# A nanobody against a glutamate synthase central-N domain

The surface this nanobody covers is made of helices and neighboring loops, with hydrophobic side chains lying among charged and polar ones. It belongs to the target, a glutamate synthase central-N domain-containing protein from Rhabditida, of which the sequence may be one domain. All structures and binding outcomes here are predictions from modeled interfaces, not measurements.

Target: MMLSYLQVLKRTTYKGWRTKVIDIVYPTQHDSKGLVPALDRICSEACAAALDGYQVIVLSDRRVCRQLVAISPLLALGAVHQCLLKQQLRMKVAFSMIIYG

Starting nanobody: QVQLQESGGGLVQAGGSLRLSCAASGNTSSIYTMGWYRQAPGKEREFVAGIRKKRTVYADSVKGRFTISRDNAKNTVYLQMNSLKPEDTAVYYCAASLKGYNDKYWGQGTQVTVSS

Predicted complex (target, then binder):
Amino acid sequence: MMLSYLQVLKRTTYKGWRTKVIDIVYPTQHDSKGLVPALDRICSEACAAALDGYQVIVLSDRRVCRQLVAISPLLALGAVHQCLLKQQLRMKVAFSMIIYG
Amino acid sequence: QVQLQESGGGLVQAGGSLRLSCAASGNTSSIYTMGWYRQAPGKEREFVAGIRKKRTVYADSVKGRFTISRDNAKNTVYLQMNSLKPEDTAVYYCAASLKGYNDKYWGQGTQVTVSS
């Protein structure tokens, strides 16, 4: 059986821009106690992406649903910015925001 | 085209230390970054540490306790884990990225269990 075109495309990058989408959501059931761990996760994902050579980091709340609540985009951006500065990776990436609501 | 083999996992008492190794084989000249991720039961896999050339990056939860290093001659990456806590209990996966590719190559994983 042949691999689907989508599966093939996921395994390779097209020449050009590499963009990493990071979901800025966390489980609704964690309430206010979920915020700090979610910020730590988001920062770790951003640092890993910068190390891996991604040029653009997109902070997205697209996955918001009954089970997932979004972090404030400005808070997430500020936290990621500071984390990248601390690891001397800030100059390697550009930010973009995708807010669905 | 790249195969990763982890070793060094096991059971250790809280406060103890453990050293993980990940040997890469196959087309290793195309490897761009190597690193470690971990997954605890019921959680998503999370980044732990990564290395590219001389640059190292750590998750905040392990900074100061874990050290990643690389032996290019052996195509091997190490994770020295000190001051281990029960929260560090997870399956640890070695990962490699290839230049220009989004997908990562993953090892099979090695279990680390930290008892209190």
């Amino acid at each position: 059986m042949m691999l689907s075109y989508l599966q093939v495309l996921k395994r390779t990058t097209y020449k050009g821009w590499r963009t990493k989408v990071i979901d800025i959501v966390y489980p609704t059931q964690h309430d206010s106690k979920g915020l700090v761990p979610a910020l730590d996760r988001i920062c770790s994902e951003a640092c890993a992406a910068a190390l891996d050579g991604y040029q653009v980091i997109v902070l997205s709340d697209r996955r918001v649903c009954r089970q997932l609540v979004a972090i404030s985009p400005l808070l997430a951006l500020g936290a990621v910015h500071q984390c990248l500065l601390k690891q001397q990776l800030r100059m390697k990436v550009a930010f973009s925001m995708i807010i669905y609501g | 085209q790249v195969q990763l083999q982890e070793s060094g996992g096991g059971l250790v008492q809280a406060g103890g230390s453990l050293r993980l190794s990940c040997a890469a084989s196959g087309n290793t000249s195309s490897i761009y970054t190597m690193g470690w991720y971990r997954q605890a039961p019921g959680k998503e896999r999370e980044f732990v540490a990564g290395i590219r050339k001389k640059r190292t990056v750590y998750a905040d939860s392990v900074k100061g306790r874990f050290t990643i290093s690389r032996d290019n001659a052996k195509n091997t990456v190490y994770l020295q884990m000190n001051s281990l806590k029960p929260e560090d209990t997870a399956v640890y996966y070695c990962a490699a990225s290839l230049k220009g590719y989004n997908d990562k190559y993953w090892g099979q994983g090695t279990q680390v269990t930290v008892s209190s």

Numbering runs sequentially along each chain, without an antibody scheme. Substitutions are always in the binder, and target residues are marked as such. Each variant is made from, and compared with, the incumbent, the best design so far.

## G to K at position 50, N to T at position 102

Q: How does this CDR2 and CDR3 pair fare?

A: The variant is a far poorer predicted binder, with no reliable pose. G50 only grazes target L51, while N102 hydrogen-bonds to target R18 and rests against target Y54. Lysine may not fit where glycine sits, but either substitution could be responsible.

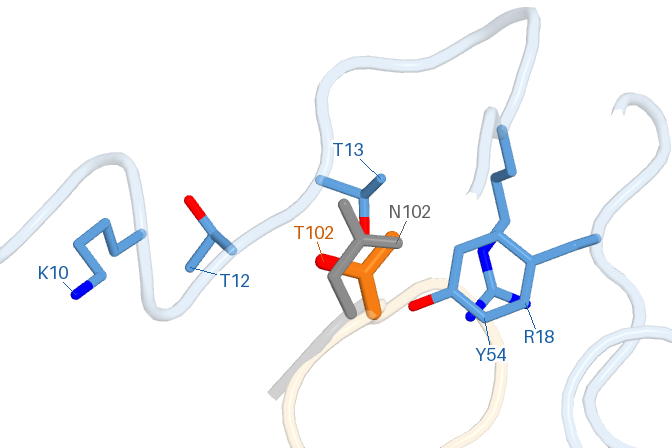
N to T at position 102, overlaid on the earlier pose near target R18 and Y54, with the old side chain gray, the new orange and target residues blue. In every panel, a dashed line is a polar contact in that particular model; some don't hold up in repeat predictions, and the text doesn't count them.

## G to Q at position 50, K to L at position 104

Q: What happens with glutamine in CDR2 and leucine in CDR3?

A: The calculation strongly disfavors the pair and settles on no trustworthy pose. Position 50 again gains bulk, and leucine cannot reproduce the salt bridge from K104 to target D52.

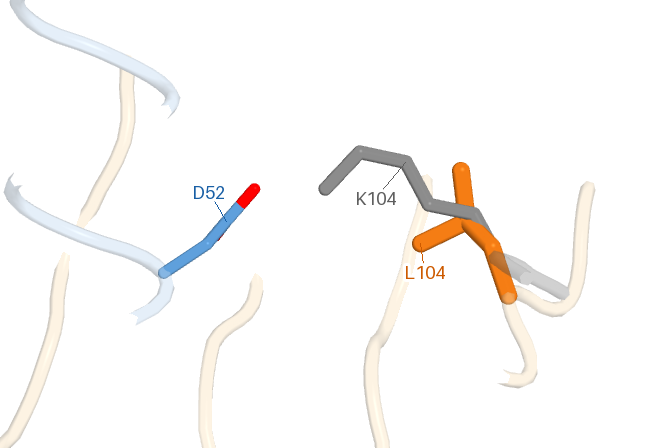
K to L at position 104, overlaid on the earlier pose near target D52.

## N to E at position 102, K to L at position 104

Q: What follows when both substitutions fall in CDR3?

A: By the model, this variant is much less likely to bind, and its placement is uncertain. Glutamate could in principle pair with target R18, but leucine again removes the positive partner of target D52, a plausible shared cost.

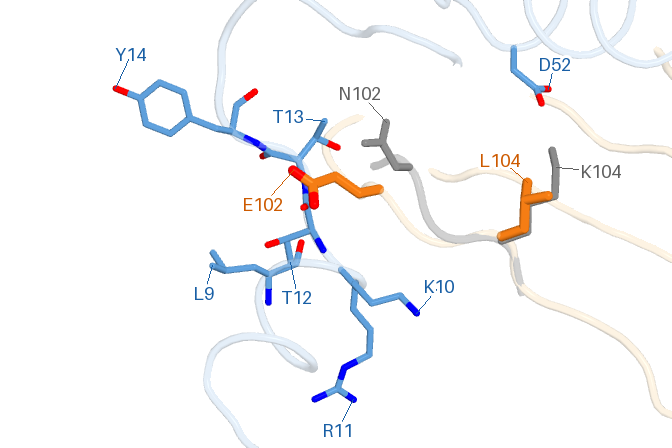
N to E at position 102 and K to L at position 104, overlaid on the earlier pose near target R11 and D52.

## G to D at position 100, Y to W at position 101

Q: How do larger side chains fare at these CDR3 neighbors?

A: The variant is predicted to bind more weakly, without a dependable pose. In the incumbent, G100 skims target T13, and Y101 lies against target T12 while its backbone hydrogen-bonds to target R18. Losing glycine's flexibility or enlarging the ring might disturb the loop.

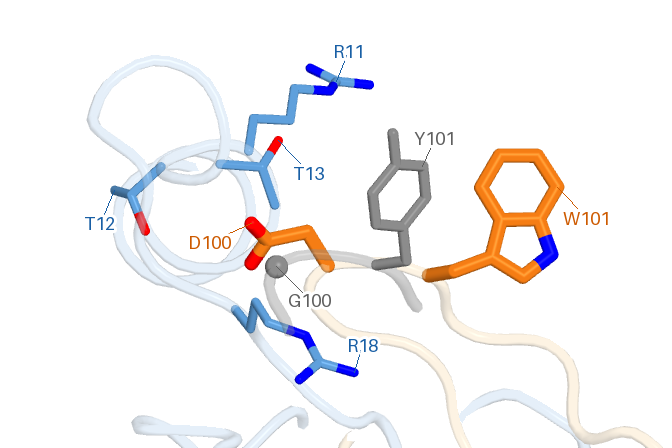
G to D at position 100 and Y to W at position 101, near target T12, T13 and R18.

## I to F at position 51, G to N at position 100

Q: What about changing two residues at the interface's fringe?

A: This is a much poorer predicted binder, with no credible pose. I51 in CDR2 hardly reaches target L51, and G100 hardly reaches target T13. Such light contacts do not explain the drop, though loop shape might.

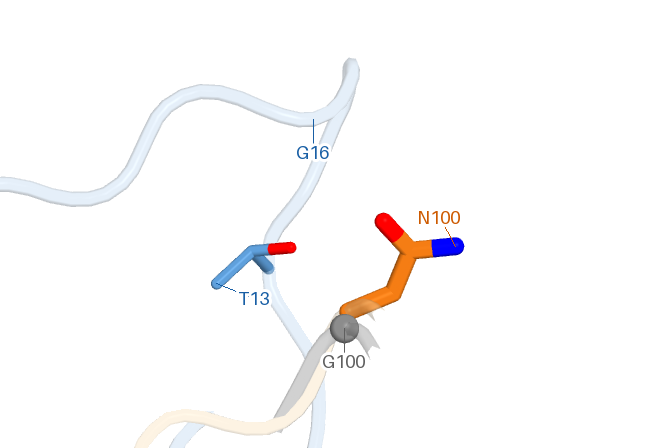
G to N at position 100, near target T13 and G16.

## V to A at position 57, N to T at position 102

Q: How do alanine in CDR2 and threonine in CDR3 compare?

A: Predicted binding is about unchanged. Alanine only brushes target C47, L51, Q87 and L89, which valine packs against, and threonine drops the hydrogen bond to target R18. Binder R55 also loses packing, so the contacts do not explain the tie. Threonine's tolerance here casts suspicion on K50 in the first variant. The starting design remains the incumbent.

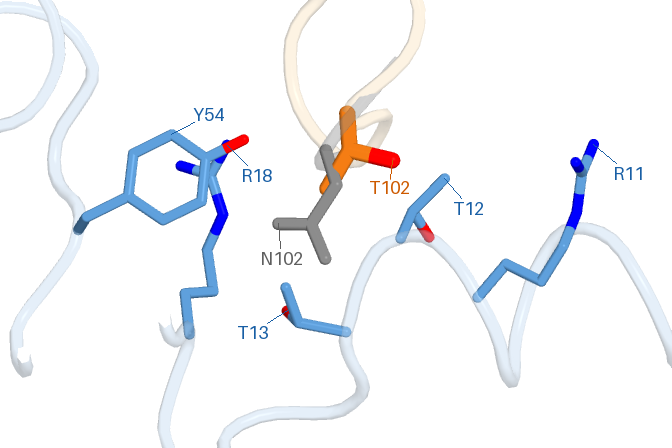
N to T at position 102, near target R18 and Y54.

## R to Q at position 55, Y to S at position 101

Q: What comes of shortening one side chain each in CDR2 and CDR3?

A: The variant is a better predicted binder and becomes the incumbent. R55 places a positive charge near target K92, whereas neutral Q55 hydrogen-bonds to that lysine. It retains contact with target L51 and the backbone of target Q87, though not with target Q88 or L89. S101 gives up packing on target T12 but keeps the backbone bond to target R18. Relief of repulsion is a plausible reason, although neither substitution is tested alone.

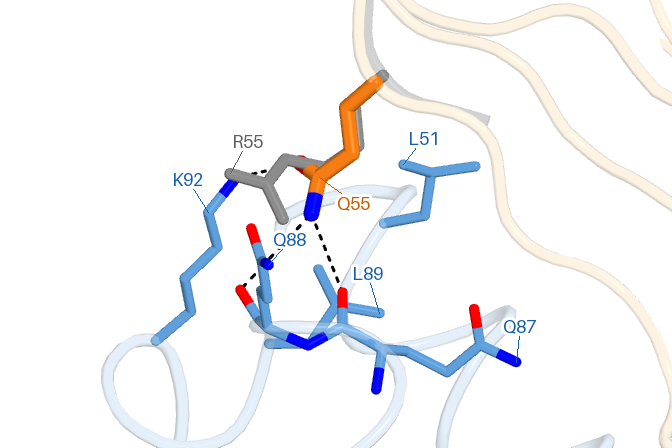
R to Q at position 55, near target L51, Q87 and K92.

## Y to L at position 32, T to S at position 33

Q: How does trimming two CDR1 residues turn out?

A: The calculation rates it about level with the incumbent, which stays. Leucine packs against target D52 as tyrosine does, and serine keeps threonine's hydrogen bond to that residue while losing contact with target L51. Elsewhere, gains and losses may cancel: binder R52 bonds to the backbone of target L51, but binder Y58 releases target Q87.

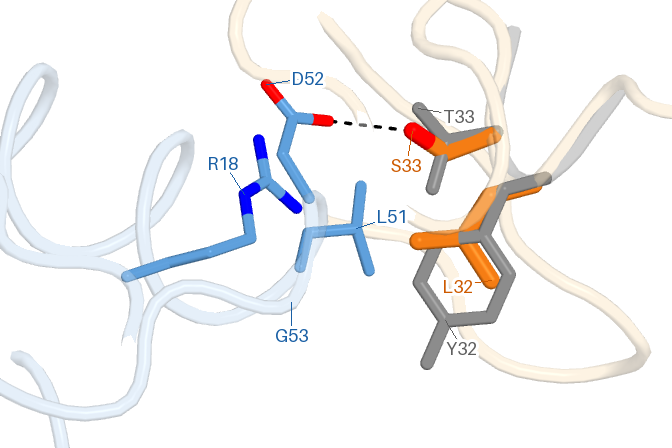
Y to L at position 32 and T to S at position 33, near target L51 and D52.

## T to R at position 33, N to W at position 102

Q: What do bulky residues in CDR1 and CDR3 do?

A: The variant is predicted to bind far more weakly, and no pose is convincing. T33 and N102 make short-reach hydrogen bonds to target D52 and R18, respectively. Arginine complements aspartate in charge, but either replacement may be too large.

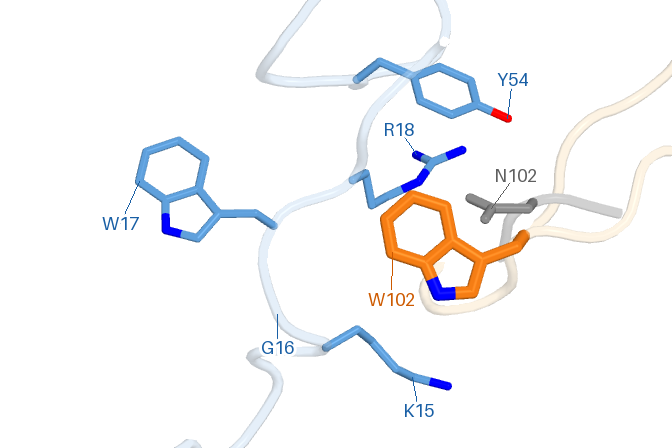
N to W at position 102, overlaid on the earlier pose near target R18 and Y54.

## Y to W at position 58, N to D at position 102

Q: What is the effect of tryptophan in CDR2 with aspartate in CDR3?

A: The calculation favors this variant, and both substitutions carry forward. W58 preserves tyrosine's backbone hydrogen bond to target Q87. Aspartate, shaped like asparagine but negative, turns the hydrogen bond with target R18 into a salt bridge and adds a hydrogen bond to target Y54. That pairing probably helps, though tryptophan may contribute.

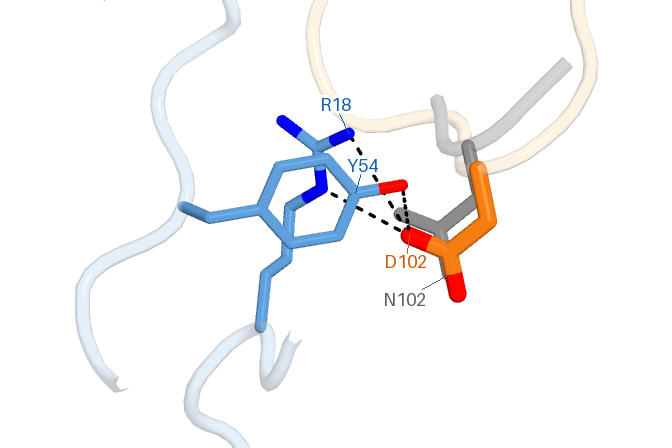
N to D at position 102, near target R18 and Y54.

## T to S at position 33, V to A at position 57

Q: What happens when these CDR1 and CDR2 substitutions are combined?

A: The variant is predicted to bind more tightly and takes over as incumbent. S33 sheds threonine's packing but keeps the hydrogen bond to target D52. A57 holds target C47 and L51 while letting go of target L89. Binder Y32, Q55 and W58 gain packing on target G53, K92 and Q87, respectively, so smaller side chains may let their neighbors settle closer. Each substitution appeared earlier in a tie, suggesting that context matters.

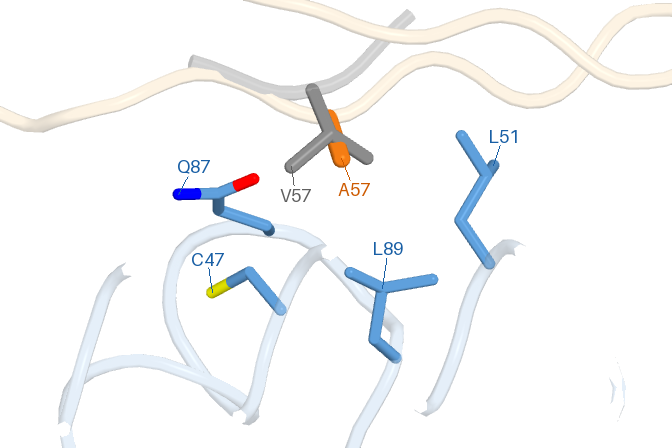
V to A at position 57, near target C47, L51 and L89.

## T to Y at position 56, W to N at position 58

Q: Does the position of the aromatic ring in CDR2 matter?

A: This variant is less likely to bind, by the model. Y56, like threonine, scarcely meets the target. N58 keeps the backbone bond to target Q87 but lacks tryptophan's packing there. Binder R52 and Q55 also slip off target L51, suggesting a looser fit.

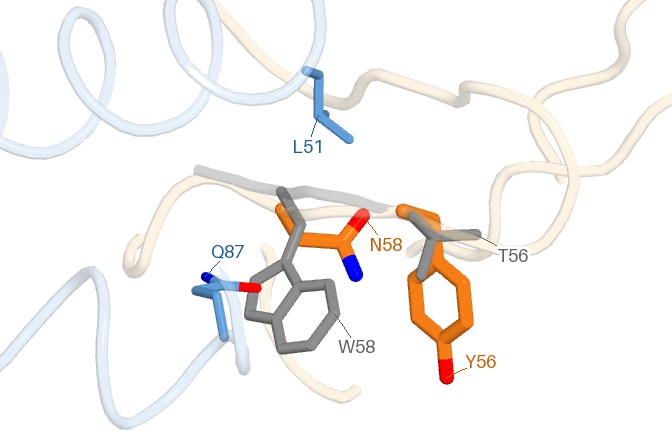
T to Y at position 56 and W to N at position 58, near target L51 and Q87.

## S to Q at position 97, D to S at position 102

Q: How do these two polar substitutions in CDR3 fare?

A: They are heavily disfavored by the calculation, which finds no reliable pose. Serine cannot replace the salt bridge from D102 to target R18. Since uncharged residues served there earlier, crowding may also matter, as glutamine replaces a small serine lying against target D52.

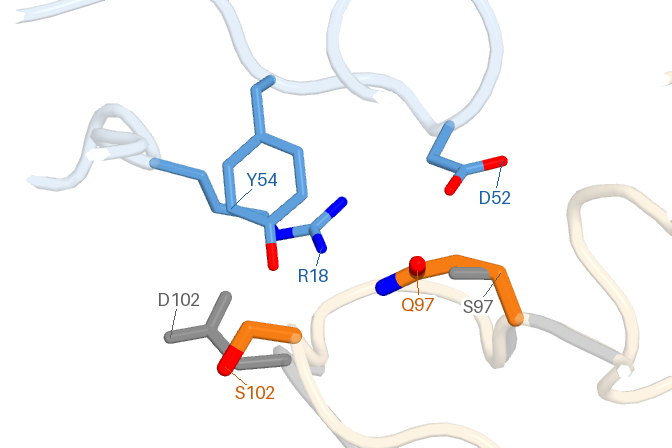
S to Q at position 97 and D to S at position 102, overlaid on the earlier pose near target R18, D52 and Y54.

## Y to S at position 32, K to I at position 104

Q: What follows from changing two neighbors of target D52, in CDR1 and CDR3?

A: The result is a far poorer predicted binder, in a different pose. Y32's packing and K104's salt bridge at target D52 both vanish. S32 instead bonds to the backbone of target G101, and I104 lies against target V8, L74 and M97. The original residues probably help anchor the nanobody.

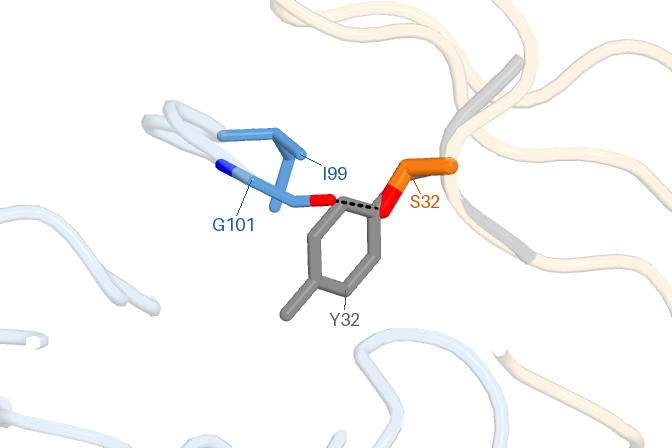
Y to S at position 32, with the earlier binder overlaid, near target I99 and G101.

## R to Y at position 52, S to D at position 101

Q: How does tyrosine in CDR2 do alongside another acid in CDR3?

A: The model makes this variant much less likely to bind. Y52 still packs against target L51, and D101 retains the backbone bond to target R18. Binder A57, however, loses target C47 and L51, which may explain part of the decline.

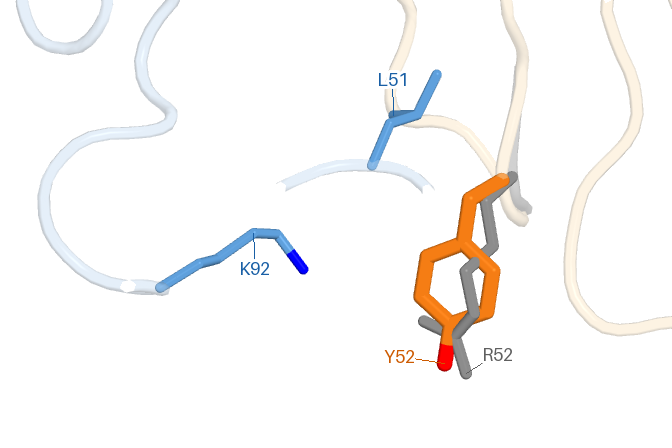
R to Y at position 52, near target L51 and K92.

## Y to F at position 32, A to P at position 57

Q: What happens with phenylalanine in CDR1 and proline in CDR2?

A: Predicted binding is much weaker. F32 keeps tyrosine's contacts with target D52 and G53, while P57 trades target C47 for target Q87 and L89. Despite gains elsewhere, binder Q55 loses its packing on target L51 and K92 and its bond to target Q87. Proline's rigid backbone may be reshaping CDR2.

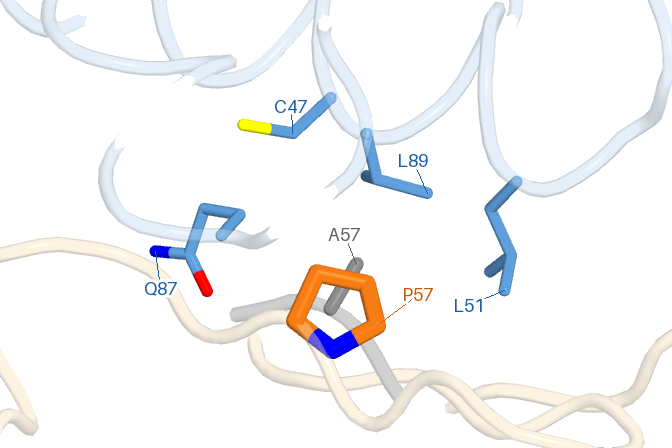
A to P at position 57, near target C47, L51, Q87 and L89.

## R to L at position 52, D to G at position 102

Q: What comes of removing one charge each from CDR2 and CDR3?

A: The calculation strongly disfavors this variant. Leucine only grazes target L51, where arginine packs, and glycine gives up both the salt bridge to target R18 and the contacts with target Y54. Either loss could be costly.

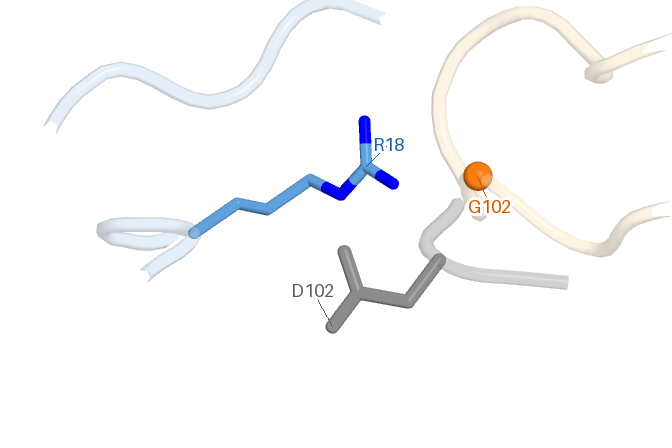
D to G at position 102, with the earlier binder overlaid, near target R18.

## R to K at position 52, S to I at position 97

Q: How do lysine in CDR2 and isoleucine in CDR3 compare?

A: The variant is predicted to bind far more weakly. K52 keeps contact with target L51 but brings its charge near target K92. I97 packs against target D52, as serine does, yet binder K104 loses its salt bridge there. Repulsion and crowding are both plausible causes.

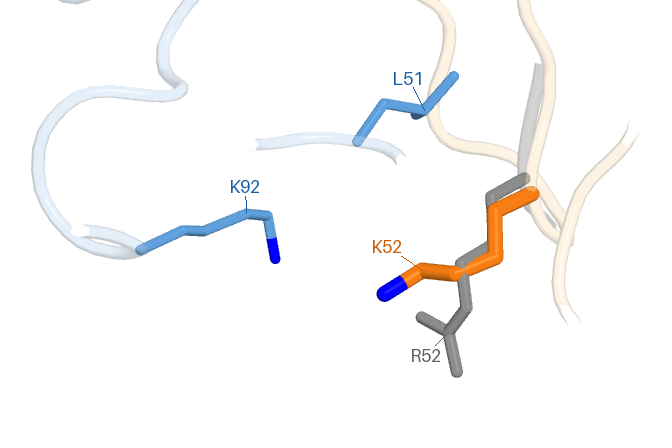
R to K at position 52, near target L51 and K92.

## The resulting design

The best design overall carries S33, Q55, A57, W58, S101 and D102. It is a far better predicted binder than the start, with a confidently modeled interface.

Final nanobody: QVQLQESGGGLVQAGGSLRLSCAASGNTSSIYSMGWYRQAPGKEREFVAGIRKKQTAWADSVKGRFTISRDNAKNTVYLQMNSLKPEDTAVYYCAASLKGSDDKYWGQGTQVTVSS

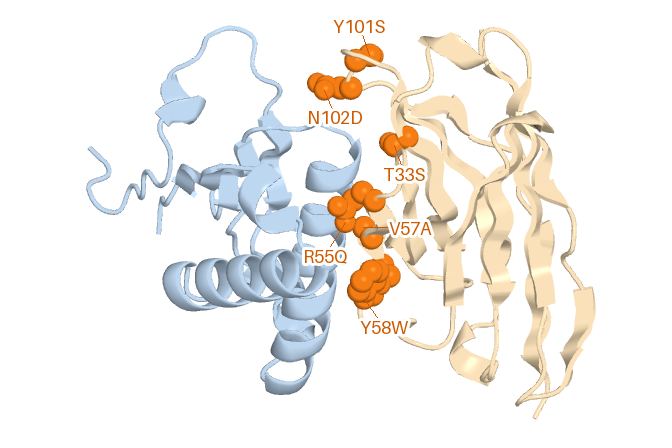
The final complex, with the target pale blue, the binder pale orange and side chains that differ from the start as orange spheres.

## What this target wants from a binder

Because substitutions come in pairs, single-position preferences are inferences. Around target D52, the predictions favor a positive K104, a small hydrogen-bonding S33, a compact S97 and a sizable packing residue such as Y32. At target R18 and Y54, they favor a short acid, D102, beside the backbone bond from position 101.

Across target C47, L51, Q87, L89 and K92, they favor R52, a neutral polar Q55, a small A57 and an aromatic W58. Framework F47 covers target S44 and A48, and binder D60 sits near the like-charged target D40, but neither position is varied.

The calculations argue against hydrophobic residues at 104, bulk at 33 or 97, proline at 57, positive charge close to target K92, and replacing R52 or the glycines at 50 and 100.